Tuning a minibinder against an HxlR-type helix-turn-helix protein

The target was an HTH hxlR-type domain-containing protein from Bacillales: MDLTKVGGANMIEQRECEMTQTIQLLSKRWTLFLLEQLQTGPQRFSKIGCQLSISGRLLSERLKELEAAGLVERMIYPETPVRIEYALTEKGRAFKPVLDEIRKWAEQWAKPEMERCREELKLHDCGQSGPDEA

The starting design was an 89-residue minibinder: SRRERWLREIEEEFERGLRIAEEFARMSGGGDSEAVVDAALEAVIPLLIFPPPIEPTEEGEREWDRAFEEMLRRLRRELRRRLRRRRQQ

Here is the predicted structure of the unmutated complex.
Amino acid sequence: MDLTKVGGANMIEQRECEMTQTIQLLSKRWTLFLLEQLQTGPQRFSKIGCQLSISGRLLSERLKELEAAGLVERMIYPETPVRIEYALTEKGRAFKPVLDEIRKWAEQWAKPEMERCREELKLHDCGQSGPDEA
Amino acid sequence: SRRERWLREIEEEFERGLRIAEEFARMSGGGDSEAVVDAALEAVIPLLIFPPPIEPTEEGEREWDRAFEEMLRRLRRELRRRLRRRRQQ
């Protein structure tokens, strides 16, 4: 990186770049839902997919992106059978206050359609076969 | 064609995924129980590398999601079959 500038202007560009890249990462569909879901602790791929009702393809892509960004790590337990879980890194857990502020904003300003929202938030028991989803 | 290439890439990844899933199943004791199959599939799905949808539209994404779910059902079926065959040897 060639830095031939006034120090103050250089720091302003860096901070704008950091914010832009963060927004771009967080703006991908499901990313914020995954970060929120994993705040409760490590989870297996199938449980995450069931609870979020996200397709396996998209879940795989998003987890890879979050791993690459250093927010999520894959944990491999050499059990029989082998067990793989996904967990937030320290960097990923540091996102909790941001999620808390989003929640505060939603509680004050969002105007949800409660009937449709309640139906979409219906939780599945991911310890057994759930109902088919279209 | 683009669709033929897309389908070929999916089939190649399916074959790779099946081989990897079989290896995970061997590490899990080599049986053919549903627990072994489930663990193997859960381990392999996140390792698969998928091509993008043919069309970058909502319809293309839904088509891919349907194809993905069918691929998973096929993967489970074929893994189960291979593990059963190994036991008969």
């Amino acid at each position: 990186m060639d830095l031939t500038k006034v120090g103050g202007a250089n720091m302003i560009e860096q901070r704008e770049c950091e914010m832009t890249q963060t927004i771009q990462l967080l703006s991908k569909r499901w990313t914020l839902f995954l970060l929120e879901q994993l705040q409760t602790g490590p989870q297996r791929f199938s449980k995450i997919g069931c609870q979020l009702s996200i397709s396996g393809r998209l879940l795989s892509e998003r987890l890879k992106e979050l791993e690459a960004a250093g927010l999520v790590e894959r944990m491999i337990y050499p059990e029989t059978p082998v067990r793989i879980e996904y967990a937030l890194t320290e960097k990923g857990r540091a996102f909790k206050p941001v999620l808390d502020e989003i929640r505060k904003w939603a509680e004050q300003w969002a105007k949800p359609e409660m009937e449709r929202c309640r139906e979409e938030l219906k939780l599945h028991d991911c310890g057994q076969s759930g109902p088919d989803e279209a | 064609s683009r669709r033929e290439r897309w389908l070929r890439e999916i089939e190649e990844e399916f074959e790779r995924g099946l081989r990897i899933a079989e290896e995970f199943a061997r590490m899990s004791g080599g049986g053919d129980s549903e627990a072994v199959v489930d663990a193997a599939l859960e381990a392999v799905i996140p390792l698969l590398i998928f091509p993008p949808p043919i069309e970058p539209t909502e319809e293309g994404e839904r088509e891919w999601d349907r194809a993905f779910e069918e691929m998973l059902r096929r993967l489970r079926r074929e893994l189960r079959r291979r593990l059963r065959r190994r036991r008969q040897q």

The site combined helical target residues (F45, S46, G56, R57, S60, K64), strand residues (R74, I84, Y86) and loop residues (R44, S55, P81, V82). The binder's first helix lay beside target P81 and V82, its second reached across to F45 and S46, and its third faced S55 through R57.

All structures and binding changes described here came from computational assessment of predicted interfaces, and none was measured. Each round made one swap in the template, meaning the best design up to that point, and every swap refers to a binder residue.

1. F24Y added a hydroxyl to a first-helix phenylalanine that rested against target V82. Predicted affinity was essentially unchanged, and the template kept F24. The tyrosine hydrogen-bonded to target R74 and lay against I84, while the backbone of binder A43 also bonded to R74. These gains may have been offset by losing the V82 contact and stripping water from polar groups.

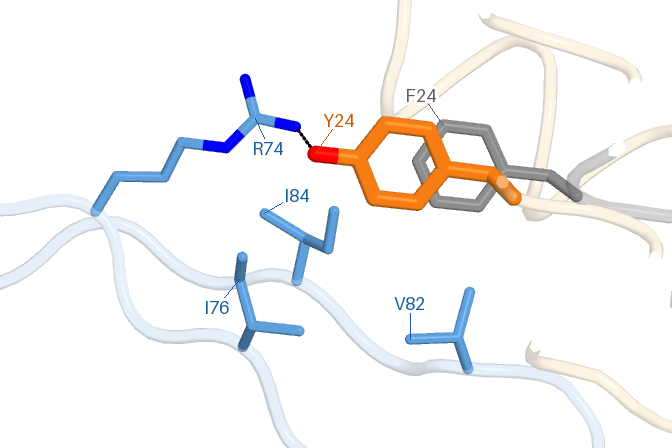
F24Y near target R74, I76, V82 and I84, with the old side chain in gray, the new one in orange and target residues in blue. Only one of the repeated predictions is pictured each time, with dashes for its possible hydrogen bonds; the description keeps to bonds found in a majority of the models.

2. Binder S28, also in the first helix, touched target P81 and hydrogen-bonded to the backbone of V82. The swap S28V was predicted to weaken binding and was set aside. The variant could not be placed reliably on the target, but valine has no hydroxyl, so loss of the hydrogen bond was a plausible cause.

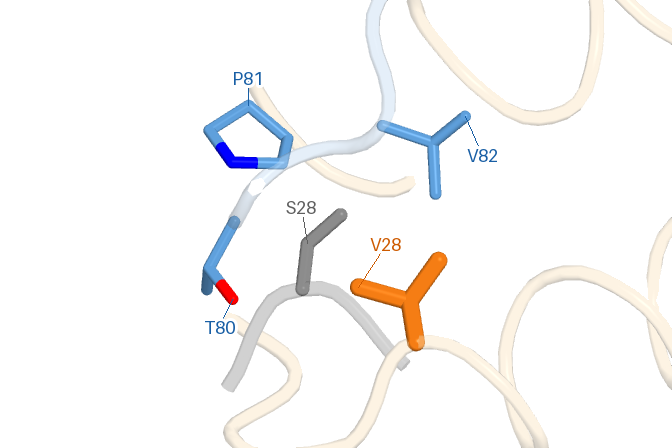
S28V beside target T80, P81 and V82.

3. E42Q removed the charge from a second-helix glutamate that lay against target R44 and S46, forming a salt bridge with the arginine and hydrogen bonds with the serine's side chain and backbone. Predicted affinity fell sharply, so E42 stayed. No dependable binding geometry emerged. Because glutamine is nearly the same size, the result suggested that this spot favored a carboxylate, which is both charged and a stronger hydrogen-bond acceptor.

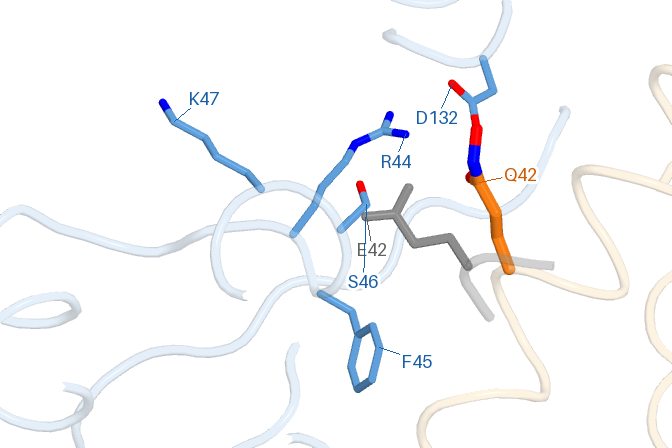
E42Q with target R44, F45, S46, K47 and D132.

4. In the third helix, E61D shortened a binder side chain that formed a salt bridge with target R57. The variant was predicted to bind worse and was dropped. Its placement was uncertain, but aspartate preserves the charge, so the missing methylene may have left the acid too short to pair well with the arginine.

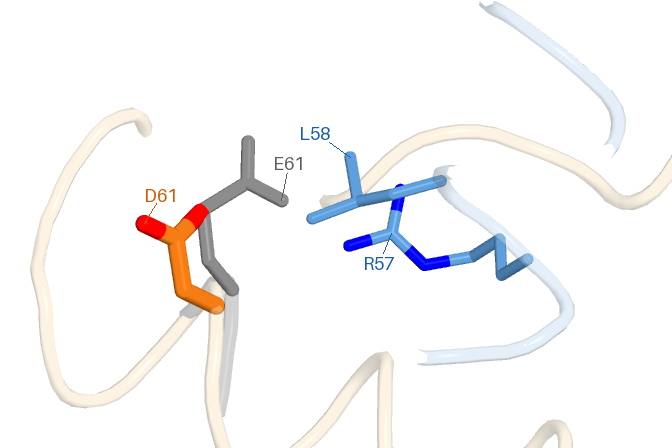
E61D near target R57 and L58, with the variant overlaid on the earlier design's pose.

5. S28M put a long, flexible side chain in place of the serine that met target P81 and the V82 backbone. Predicted binding was weaker, and the serine remained. No trustworthy structure showed where methionine went. Like valine, it added bulk and removed the hydroxyl, pointing to a preference for a small hydrogen-bonding residue beside this target loop.

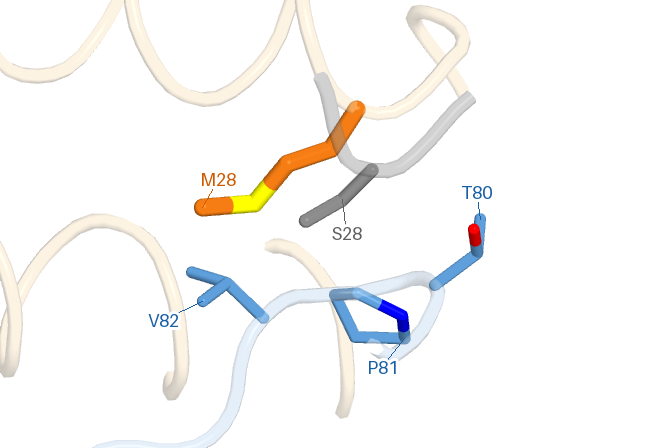
S28M alongside target T80, P81 and V82.

6. E61T replaced the binder glutamate paired with target R57 by a short, neutral, branched residue. Predicted affinity fell, leaving the template as it was. The new contacts could not be assigned with confidence. Threonine cannot form a salt bridge, and taken with the aspartate result, this suggested that the position benefited from a negative charge held at glutamate's reach.

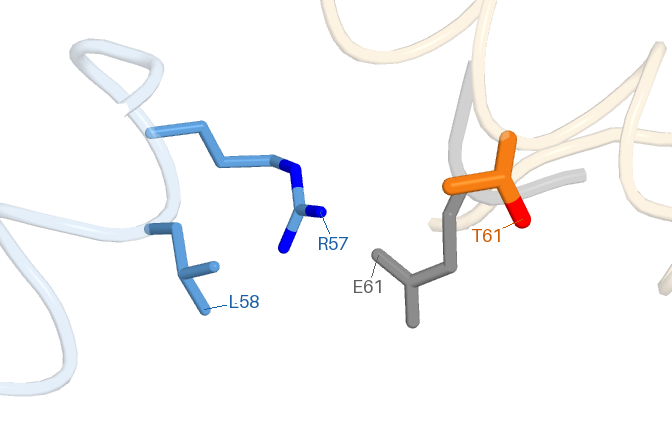
E61T next to target R57 and L58.

7. Binder D65, a turn farther along the third helix, touched and hydrogen-bonded to target S55 while forming a salt bridge with R57. With D65Q, predicted binding was much weaker, and the swap was discarded. The modelled complex was too uncertain to interpret. A longer, neutral amide probably could not serve both the serine and the arginine as the compact acid had.

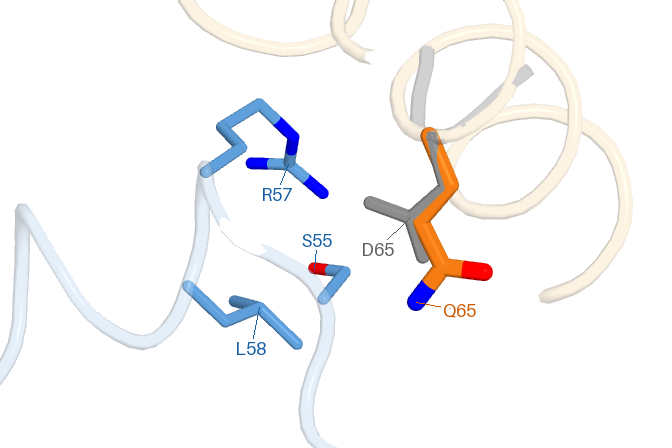
D65Q superimposed on the earlier design's pose, with target S55, R57 and L58.

8. F24S exchanged the binder ring lying against target V82 for a small polar group. This was predicted to weaken binding, so the template again retained phenylalanine. Although no reliable arrangement was obtained, serine seemed too small to cover the nonpolar surface that an aromatic ring could reach.

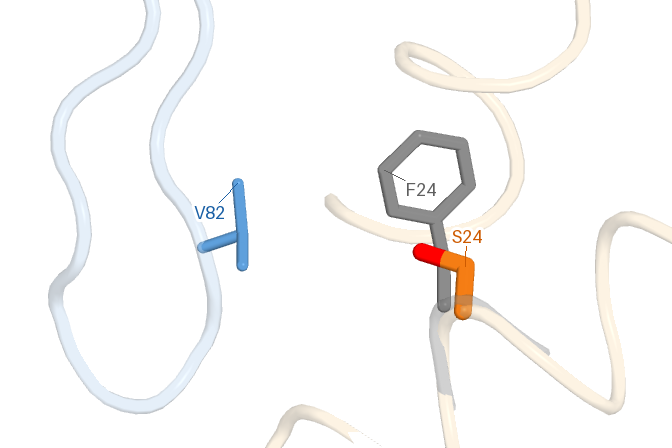
F24S and target V82.

9. I45A trimmed a second-helix isoleucine that pressed against the ring of target F45. Predicted affinity rose substantially, and this variant became the template. Alanine still touched F45, while binder E42 lost its packing and salt bridge with target R44. Those contacts did not explain the gain. One possibility was that isoleucine crowded the ring, whereas a methyl group kept the nonpolar contact and let the helix sit more comfortably.

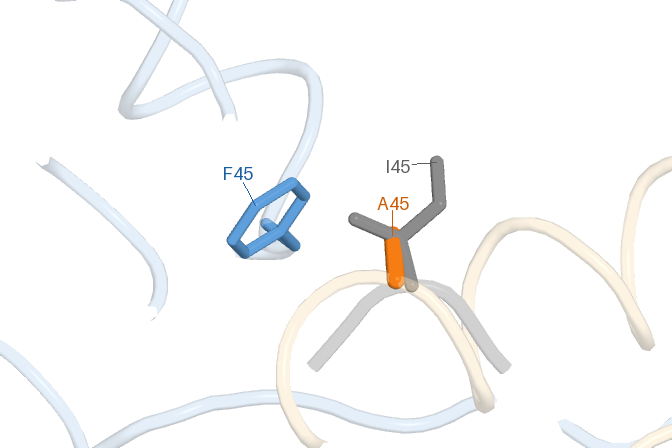
Binder swap I45A against target F45.

10. I49N placed an amide in the loop after the binder's second helix, where isoleucine only grazed target K64. The variant was predicted to bind about as well as the template, and I49 was kept. Asparagine formed a hydrogen bond with K64. Such a bond may have added little because both partners could already bond to water.

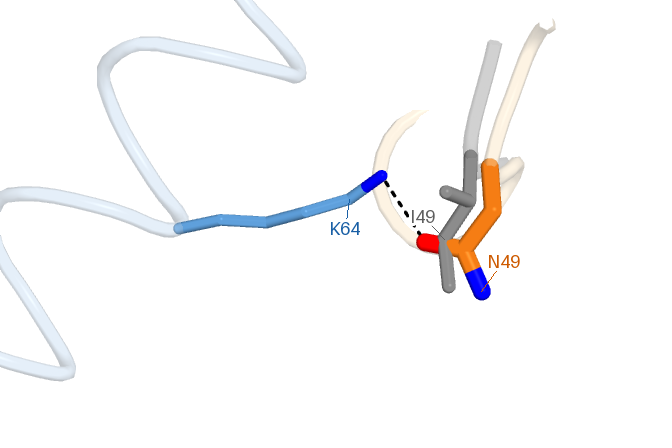
I49N near target K64.

11. E42D shortened the binder glutamate, which in this template hydrogen-bonded to the backbones of target F45 and S46, bonded to the S46 side chain and rested against that serine. Predicted affinity fell, and the swap was not adopted. Aspartate kept the hydrogen bonds to S46 and gained packing and a salt bridge with R44, but lost the F45 backbone bond and the packing against S46. Reaching the target backbone therefore appeared more valuable than pairing with the arginine.

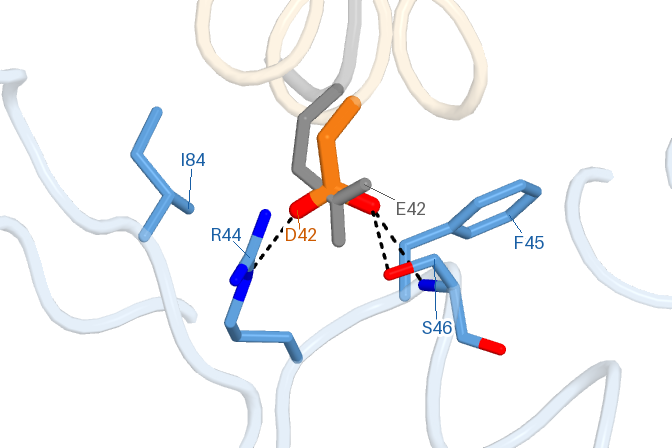
E42D among target R44, F45, S46 and I84.

12. A45G removed the methyl group through which the binder touched target F45. The glycine variant was predicted to bind worse, so alanine stayed. Glycine lost the ring contact and merely brushed target S60. The position seemed to need a little nonpolar bulk, though less than isoleucine supplied, and glycine's flexibility may also have loosened the helix.

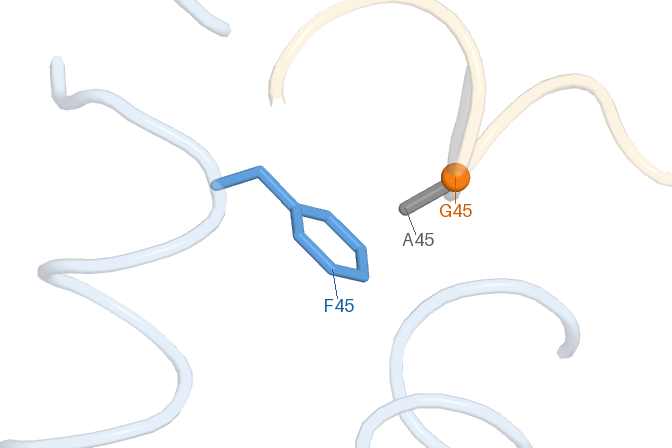
Binder swap A45G beside target F45.

13. In the third helix, binder F68 lay across target G56, R57 and S60, and F68L replaced its ring with a branched aliphatic group. Predicted affinity fell steeply, and the template was unchanged. The variant had no well-defined position on the target. Glycine leaves the backbone of a helix exposed, and a broad, flat ring probably covered the patch around G56 better than leucine could.

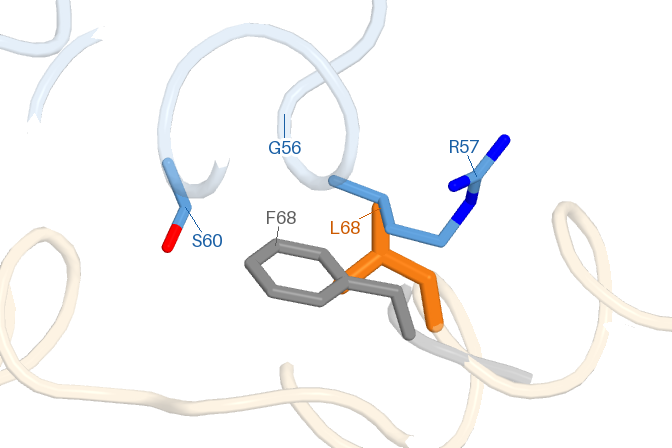
F68L laid onto the earlier design's pose, near target G56, R57 and S60.

14. F68N put a small amide in place of the same ring over target G56, R57 and S60. This swap was predicted to weaken binding greatly and was rejected. Again, no reliable contacts could be read. With both a nonpolar and a polar substitute faring badly, the size and shape of phenylalanine looked important.

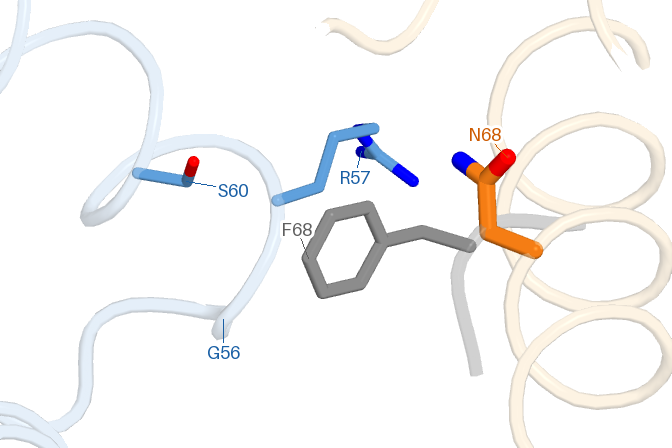
F68N facing target G56, R57 and S60.

15. P46I changed a second-helix proline that nestled against target F45 and Y86 and hydrogen-bonded through its backbone to S60. Predicted binding was far weaker, so the proline was retained. How the variant sat remained unclear. Proline's compact ring may have fitted the aromatic side chains while shaping the binder's backbone in a way that isoleucine could not reproduce.

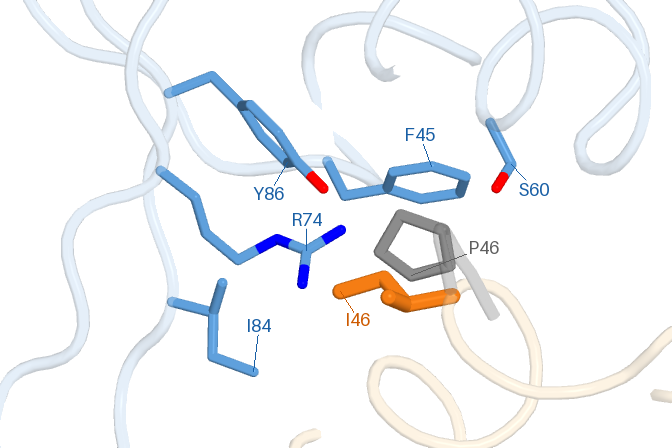
P46I with target F45, S60, R74, I84 and Y86.

16. F24Y was made on the template carrying A45, in which binder F24 rested against target I84. Predicted affinity rose, and tyrosine was carried forward. It hydrogen-bonded to target R74 and no longer packed against I84. The same swap had been neutral in the first round, so the smaller residue at binder position 45 may have altered the fit enough to make this bond worthwhile. A swap's predicted value could thus depend on its background.

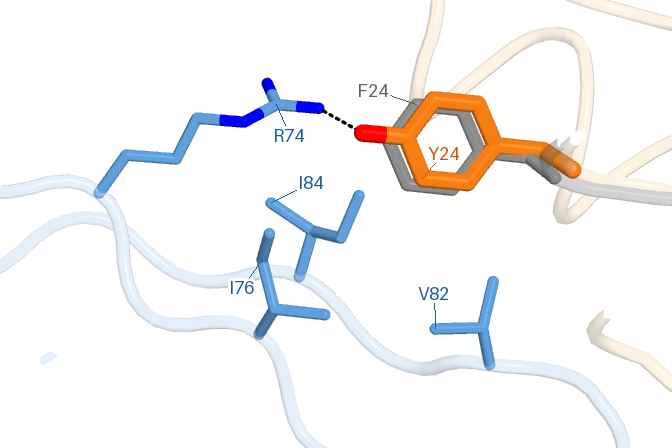
F24Y amid target R74, I76, V82 and I84.

17. W64A cut a third-helix tryptophan, which leaned on target R57, down to a methyl group. The variant was predicted to bind better and took over as the template. Alanine still touched R57, and binder F50 regained the contact with that arginine it had made in the starting design. Backbone hydrogen bonds also formed from binder P46 to target K64 and from binder L48 to target S60. Removing the bulky ring apparently let the neighboring binder segment settle against the target helix.

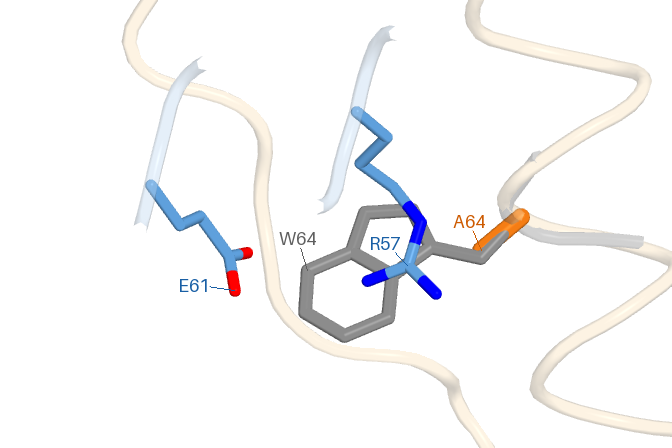
W64A near the target's R57 and E61.

18. E69F put an aromatic ring in place of a third-helix glutamate that scarcely reached target G56. Predicted affinity held about level, and E69 stayed. The phenylalanine lay against D132, E133 and A134 at the target's C-terminus, binder A45 and L72 met target P131, and binder E42 recovered its salt bridge with target R44. The extra contacts brought no evident benefit, perhaps because chain ends are often mobile and costly to hold in place.

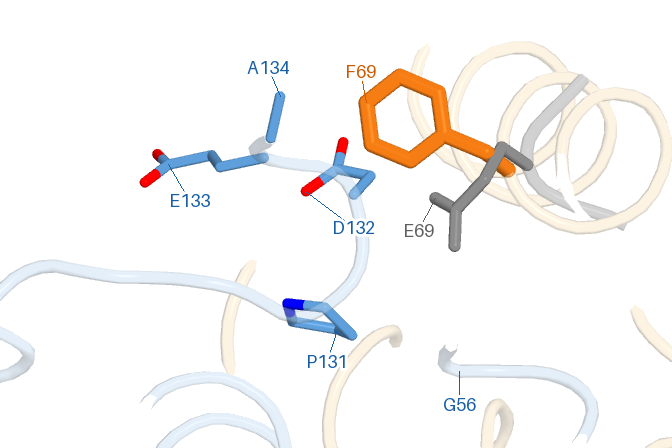
E69F with target G56, P131, D132, E133 and A134.

The best design carried I45A, F24Y and W64A and was predicted to bind far better than the start, with a confidently modelled interface. Its sequence was: SRRERWLREIEEEFERGLRIAEEYARMSGGGDSEAVVDAALEAVAPLLIFPPPIEPTEEGEREADRAFEEMLRRLRRELRRRLRRRRQQ

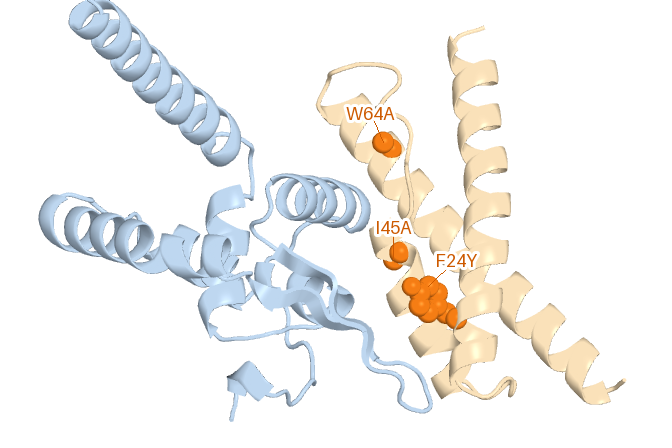
The whole final complex, with the target in pale blue, the binder in pale orange and side chains that differ from the start as orange spheres.

Overall, the predictions favored acids of particular lengths at the polar parts of this site. Glutamate at binder position 42 reached the backbone of target F45 and S46, glutamate at 61 paired with target R57, and aspartate at 65 engaged target S55 and R57. They also favored distinct shapes for packing, with binder P46 against target F45 and Y86 and binder F68 over target G56 and R57. In the first helix, a small serine at 28 suited the target loop at P81 and V82, and tyrosine at 24 was preferred beside target R74 once A45 was present.

At binder positions 45 and 64, alanine was favored over the bulky originals, probably because it allowed a closer fit, including backbone hydrogen bonds to target S60 and K64. The predictions argued against going as small as glycine at 45 or serine at 24, enlarging 28 with nonpolar groups, neutralizing or shortening the key acids, and replacing P46 or F68. Extra contacts from binder positions 49 and 69 left predicted affinity about where it was.